User: How can a nanobody grip a surface where greasy side chains lie among charged ones, beside a strand's exposed backbone? The target is a RelE/StbE family mRNA interferase toxin from a type II toxin-antitoxin system in Desulfuromonadia.

Target: MSFRIIWHKGALNDLKQLDKPVRGRIFEKVETYLSQNPASIGKPLKENLAGMFRYRYGDYRVIYVLDLTDQTMTILEVGHRRAVYRR

Starting nanobody: QVQLVESGGGSVQAGGSLRLSCAASGYISSFSVLGWFRQAPGKEREGVAALILKIDLEYYADSVKGRFTVSLDNAKNTVYLQMNSLKPEDTALYYCAAQKPGDVTSIGAEGFDYWGQGTQVTVSA

This is the structural model for those sequences.
């Protein structure tokens, strides 16, 4: 199932804070790999973050939500694993 | 209303170069993404290159990496695709596309709001 992607402004700002090579690799992985099976590839989050998913790429985390009716994946945050969990 | 007009297509021998241009009728820097797509006869339209303006990032399909370069000239309201080391497999109708201001959406064809008419590129062996 390929999902249509929406990059929320927060996630875009997070990407801009990363070194350009890392920014590019994460962007590409989300666009070409994660979007193919985001419910299976990512892990659902619990507690305060229920309804969200996490995808791990090296030391980085991508946080997103899915709309299964519209097959849309909205990227909310990208960050180093410590920074992402503070939210 | 936004219009996108491609130019610079033509015929070239393998190993040659072409530079495609896409002129916009609106402020080209206001778009969230500018992209180049291509479609060969009997094949699906595929993404070739994108310039994701919001995050200062260029994206290229694996088949063109190292050979094609996307760039923007704000003063001329034009985006370019420099195509070097062309191969017969690059033969296609090339389209310019843009995503309207706002979020960045998928860089596949379904994510783009505005499209040009296309310009033909033919690469002979």
């Amino acid at each position: 199932m390929s999902f249509r992607i929406i990059w929320h402004k927060g996630a875009l700002n997070d990407l801009k804070q990363l070194d350009k090579p890392v920014r590019g690799r994460i962007f590409e992985k989300v666009e070409t790999y994660l979007s193919q099976n985001p419910a299976s590839i990512g892990k659902p989050l619990k507690e305060n973050l229920a309804g969200m998913f996490r995808y791990r790429y090296g030391d980085y985390r991508v946080i997103y939500v899915l709309d299964l009716t519209d097959q849309t994946m909205t990227i909310l945050e990208v960050g180093h694993r410590r920074a992402v969990y503070r939210r | 209303q936004v219009q996108l007009v491609e130019s610079g297509g033509g015929s070239v021998q393998a190993g040659g170069s072409l530079r495609l241009s896409c002129a916009a009728s609106g402020y080209i820097s206001s778009f969230s993404v500018l992209g180049w797509f291509r479609q060969a006869p009997g094949k699906e339209r595929e993404g070739v290159a994108a310039l994701i303006l919001k995050i200062d990032l260029e994206y290229y399909a694996d088949s063109v990496k190292g050979r094609f370069t996307v760039s923007l000239d704000n003063a001329k309201n034009t985006v370019y695709l420099q195509m070097n080391s062309l191969k017969p497999e690059d033969t296609a109708l090339y389209y310019c596309a843009a995503q309207k201001p706002g979020d960045v959406t998928s860089i596949g064809a379904e994510g783009f709001d505005y499209w040009g008419q296309g310009t033909q590129v033919t690469v002979s062996a």

Reply: In principle, it must cover nonpolar surface while finding partners for the polar groups it buries. Every structure and outcome here is computed, with nothing measured in a lab. Numbering runs sequentially along each chain, without an antibody scheme.

User: The first round makes Ser106→Asn and Ile107→Arg in the binder's CDR3 loop. What happens?

Reply: Ser106 hydrogen-bonds to the backbone of target Ile5, while Ile107 touches target Phe27 and Glu31. The pair ranks lower than the start. Asn106 now meets Phe27 and Glu31, and Arg107 lies against target Arg4. Losing the strand bonds may hurt, though neither change is isolated.

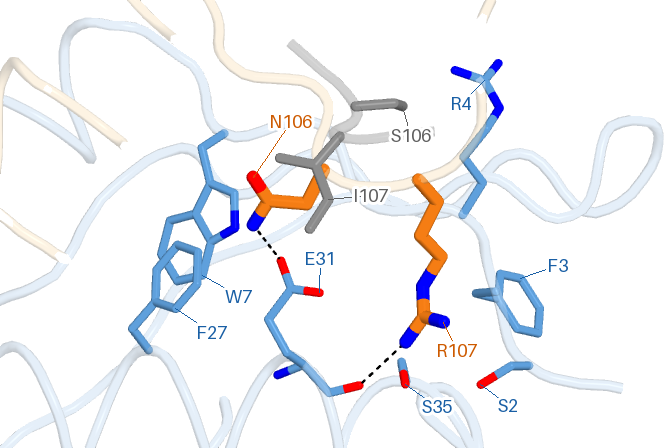
Ser106→Asn and Ile107→Arg near target Arg4, Phe27 and Glu31, with old side chains gray, new ones orange and target residues blue. Throughout, dashed lines are the polar contacts of just the one model drawn; a bond that most other predictions lack is treated as absent in the text.

User: What about Asp103→Ser, also in CDR3?

Reply: Asp103 rests against target Ile6. Predicted affinity falls with serine, which only grazes target Trp7. The lost contact or the lost charge could be responsible.

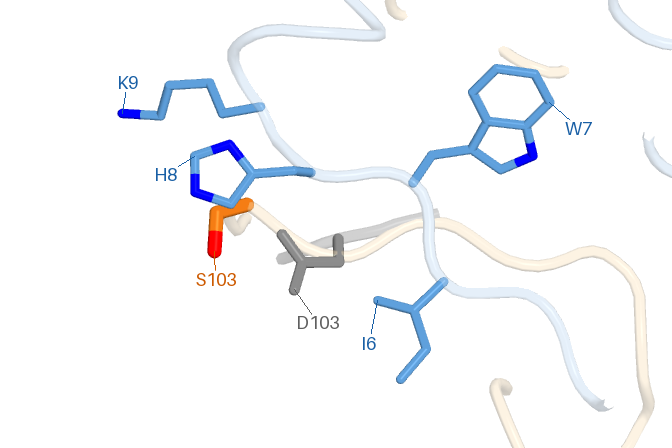
Asp103→Ser beside target Ile6, Trp7, His8 and Lys9.

User: And Leu57→Pro in CDR2 with Val104→Ile in CDR3?

Reply: Leu57 covers target Gly24 and Phe27; Val104 touches target Leu12 and Trp7, pairing backbones with the latter. This design ranks lower. Pro57 hardly reaches Gly24, Ile104 moves to target Ile6, and neighboring contacts rearrange. Proline may cover the helix poorly, but the two effects cannot be separated.

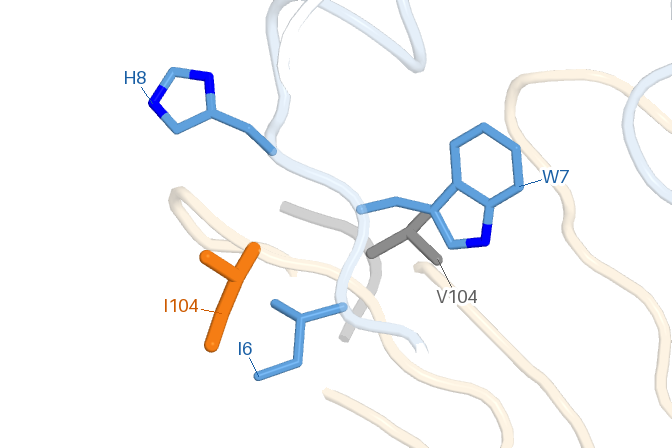
Val104→Ile near target Ile6, Trp7 and His8.

User: How does Asp103→Asn fare?

Reply: The aspartate beside target Ile6 becomes a neutral residue of similar size, and the design ranks far lower than the start. No reliable binding arrangement emerges, so contacts cannot explain it. Both replacements remove a negative charge, which may matter here.

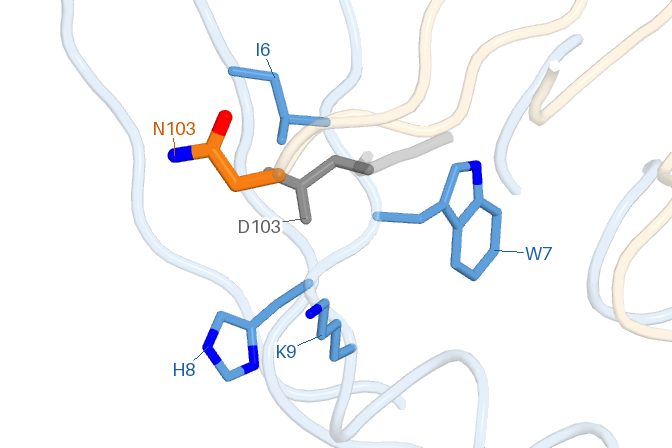
Asp103→Asn overlaid on the earlier pose, near target Ile6 through Lys9.

User: What do Lys54→Val and Leu57→Ile do in CDR2?

Reply: Lys54 leans on target Leu12, and Leu57 on target Gly24 and Phe27. Predicted affinity rises, making this the best design so far. Val54 retains Leu12, Ile57 adds target Lys20 and Arg23, and binder Tyr59 reaches target Thr32. Valine plausibly suits a greasy neighbor better than lysine does, though the gain belongs to the pair.

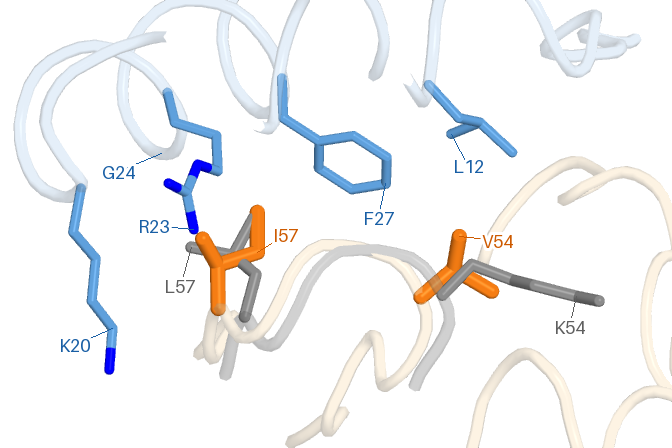
Lys54→Val and Leu57→Ile with target Leu12, Lys20, Arg23, Gly24 and Phe27.

User: With those kept, what does Gly111→Ala do?

Reply: Gly111, in CDR3, has no lasting contact with the target. The variant ranks higher and is carried forward. Alanine makes no lasting contact either, but the loop shifts: binder Val104 leaves target Trp7 and Leu12, and binder Asp103 pairs backbones with target Lys9. Binder Tyr59 also gains target Phe27 and Glu31. Alanine is less flexible than glycine and may favor this loop shape.

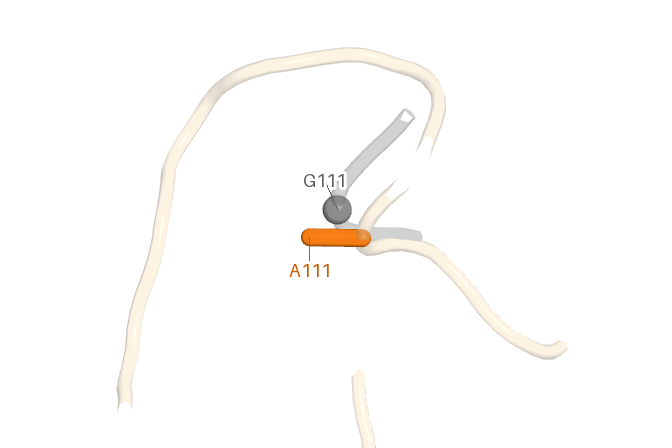
Gly111→Ala, with no target residue close enough to draw.

User: What follows from Ile52→Ser in CDR2?

Reply: Ile52 sits against target Phe27. Predicted affinity falls sharply. Serine finds no steady partner, binder Tyr59 also loses Phe27, and the salt bridge to target Lys20 passes from binder Asp56 to Glu58. The aromatic ring probably needs nonpolar cover that serine cannot give.

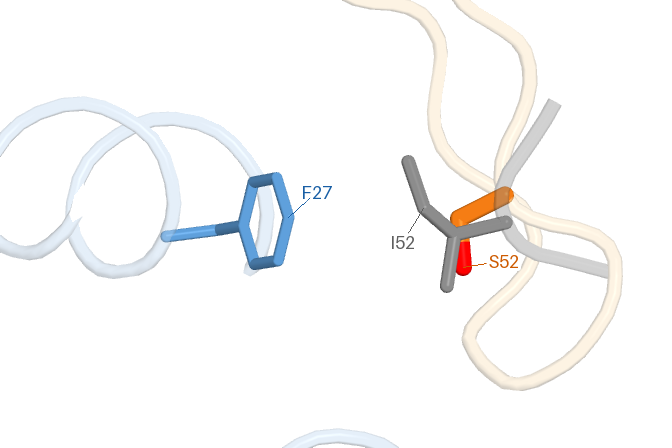
Ile52→Ser beside target Phe27.

User: And Thr105→Ser in CDR3?

Reply: In the best design so far, Thr105 pairs backbones with target Trp7 and touches target Leu12. Serine ranks far lower. The backbone bond survives, but the Leu12 contact goes, as does binder Tyr59's contact with target Glu31. Threonine's methyl group seems to fill useful space.

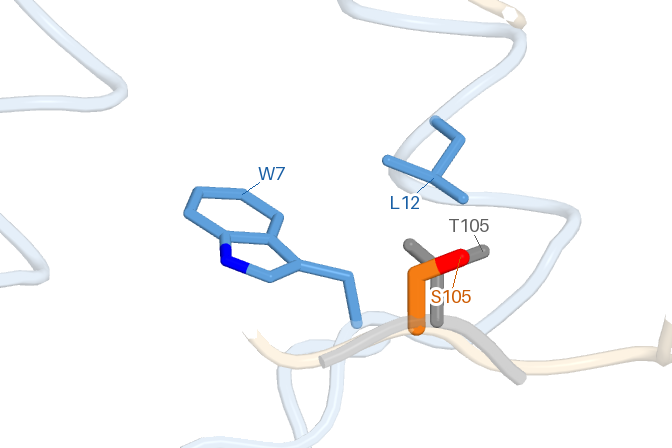
Thr105→Ser with target Trp7 and Leu12.

User: What does Val104→Ile do alone?

Reply: Val104 now lies against target Ile6. The ranking is about the same, so valine stays. Isoleucine touches the same residue, and its extra carbon apparently adds little.

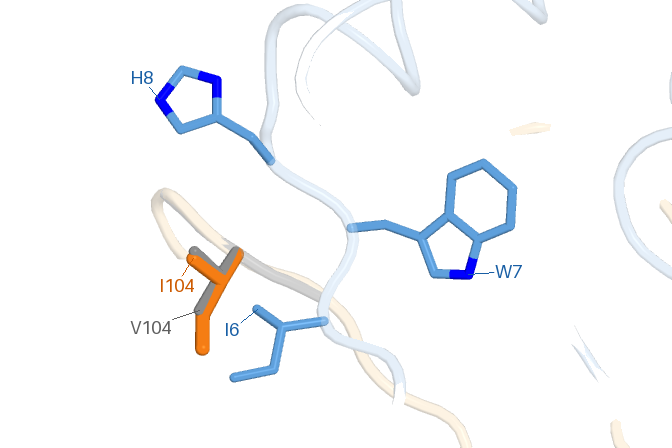
Val104→Ile alongside target Ile6, Trp7 and His8.

User: How about Thr105→Ile?

Reply: Threonine has its backbone bond to target Trp7 and its contact with Leu12. Predicted affinity rises, and the change is kept. Ile105 preserves both and also nestles against Trp7, while binder Val104 gains target His8 and binder Glu58 forms a salt bridge with target Lys20. Serine, threonine and isoleucine rank in order of nonpolar bulk, suggesting a hydrophobic niche.

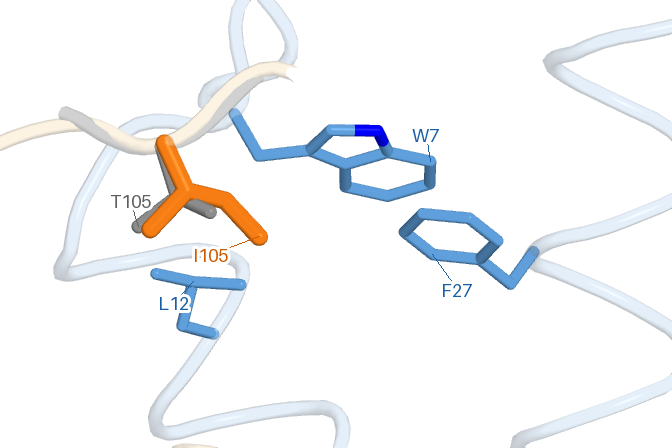
Thr105→Ile among target Trp7, Leu12 and Phe27.

User: This round pairs Ile55→Phe with Tyr59→Leu in CDR2. What results?

Reply: Ile55 touches target Leu12, Leu15, Lys16 and Phe27, and its backbone hydrogen-bonds to Arg23. Tyr59 spans target Phe27, Glu28, Glu31 and Thr32. The pair ranks far lower. Phe55 touches Arg23 but loses that bond and Phe27, while Leu59 keeps only Phe27 and Glu28. The ring may fit badly, the leucine may be too short, or both.

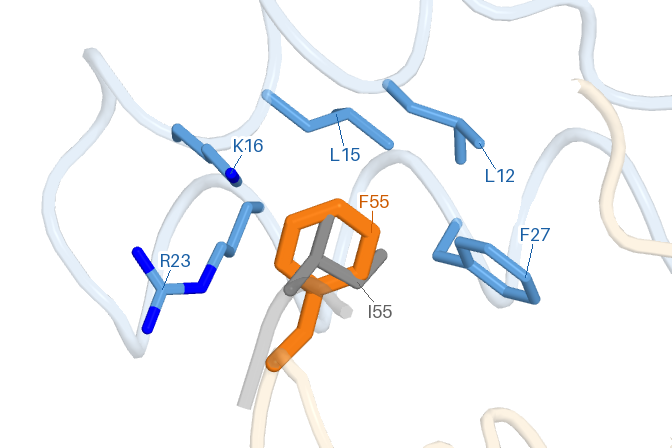
Ile55→Phe among target Leu12, Leu15, Lys16, Arg23 and Phe27.

User: And Ile55→Val with Ser106→Trp?

Reply: Ile55 occupies that same patch, and Ser106 hydrogen-bonds to the backbone of target Ile5. Predicted affinity falls steeply. Val55 keeps only target Leu12 and the Arg23 bond, while Trp106 trades the strand bond for contact with target Arg4. Either loss could account for the drop.

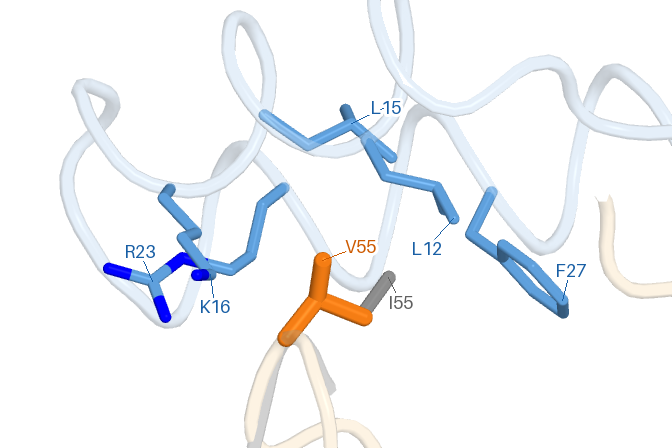
Ile55→Val among target Leu12, Leu15, Lys16, Arg23 and Phe27.

User: What if Ile57→Leu restores the original residue?

Reply: Ile57 currently touches target Arg23, Gly24 and Phe27. Predicted affinity is essentially unchanged, and isoleucine remains. Leucine covers those three plus Lys20, although binder Val54 loses target Leu12. The two isomers seem interchangeable, hinting that Lys54→Val mattered more in the earlier pair.

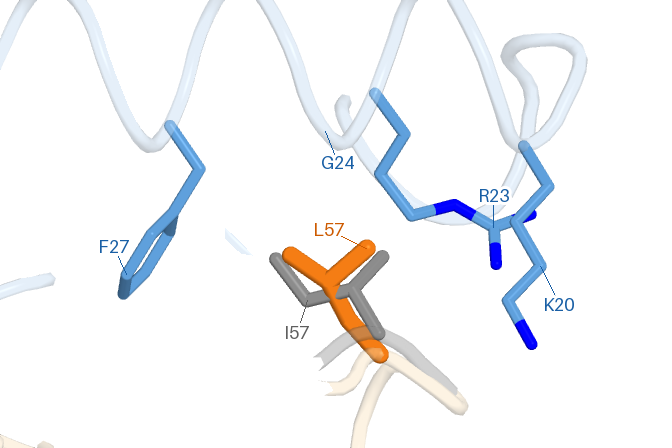
Ile57→Leu with target Lys20, Arg23, Gly24 and Phe27.

User: How does Val104→Thr compare?

Reply: Val104 now contacts target Ile6, Trp7 and His8. The variant ranks about level and is not adopted. Threonine, similar in shape, keeps all three contacts, so a hydroxyl appears tolerable here.

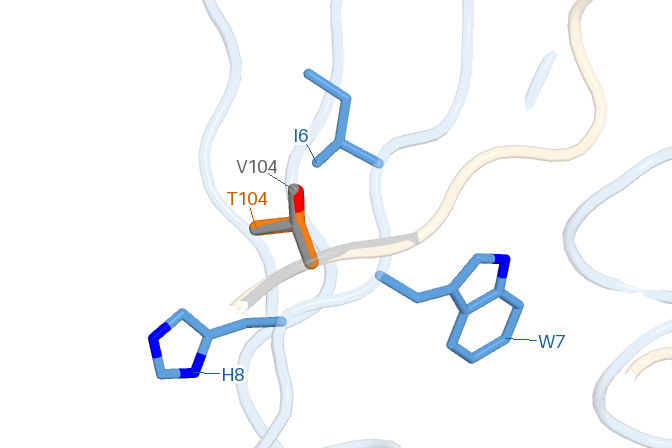
Val104→Thr beside target Ile6, Trp7 and His8.

User: What about Asp103→Gly?

Reply: Asp103 now lies against target Lys9, forming both a backbone hydrogen bond and a salt bridge. Glycine ranks far lower and retains only the backbone bond. Added flexibility may contribute, but lost charge is common to all three replacements tried here.

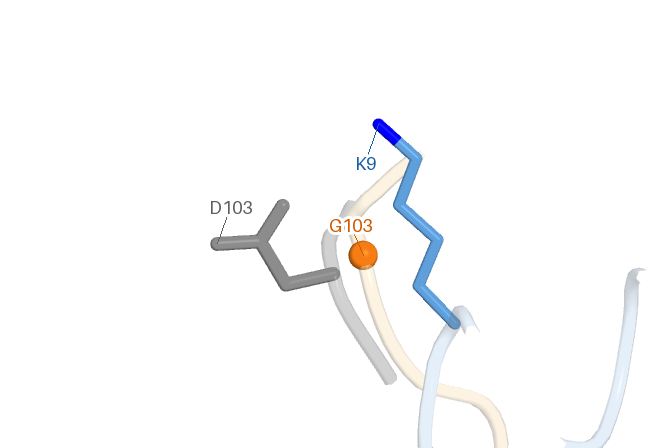
Asp103→Gly beside target Lys9.

User: And Ser32→Ala in CDR1?

Reply: Ser32 has no persistent target contact. Predicted affinity holds about steady, so serine stays. Alanine finds no partner either, as expected for a position outside the interface.

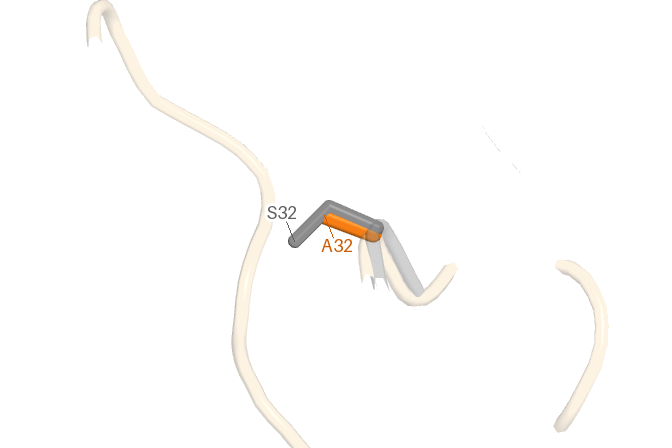
Ser32→Ala, with no target residue near enough to show.

User: Which design is best overall?

Reply: The one carrying Lys54→Val, Leu57→Ile, Thr105→Ile and Gly111→Ala. It ranks far higher than the start, and its interface is predicted with confidence.

Final nanobody: QVQLVESGGGSVQAGGSLRLSCAASGYISSFSVLGWFRQAPGKEREGVAALILVIDIEYYADSVKGRFTVSLDNAKNTVYLQMNSLKPEDTALYYCAAQKPGDVISIGAEAFDYWGQGTQVTVSA

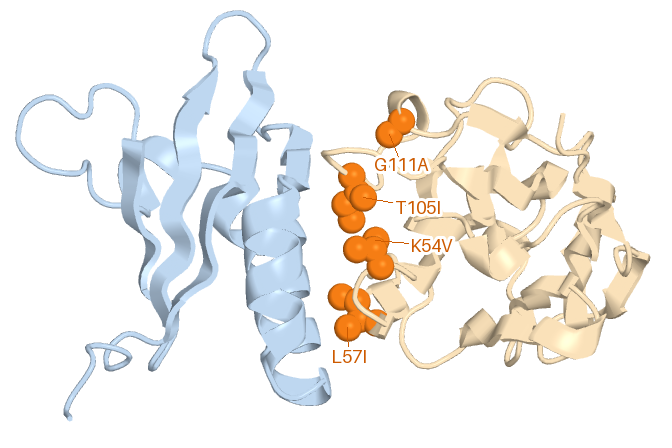
The whole final complex, with the target pale blue, the binder pale orange and side chains that differ from the start as orange spheres.

User: What does this target want from a binder?

Reply: The predictions favor branched nonpolar side chains over the target's helical patch around Leu12 and Phe27. In the binder's CDR2 that means Ile52, Val54, Ile55 and isoleucine or leucine at 57, with Tyr59 stretching toward target Thr32 and Ile107 joining from CDR3. Binder Asp56 and Glu58 pair with target Lys20, though neither is varied.

Along the target's strand, they favor CDR3 hydrogen bonds to the backbone of Ile5, Trp7 and Lys9. There the binder does best with acidic Asp103, hydrophobic Ile105 and small, polar Ser106. Position 104 accepts valine, isoleucine or threonine, and Ala111 seems to help indirectly by shaping the loop.

The predictions argue against removing the charge at binder position 103 or putting serine at 52 or 105. They also disfavor resizing Ile55, proline at 57, leucine at 59, larger residues at 106 and arginine at 107, although those warnings rest only on paired changes.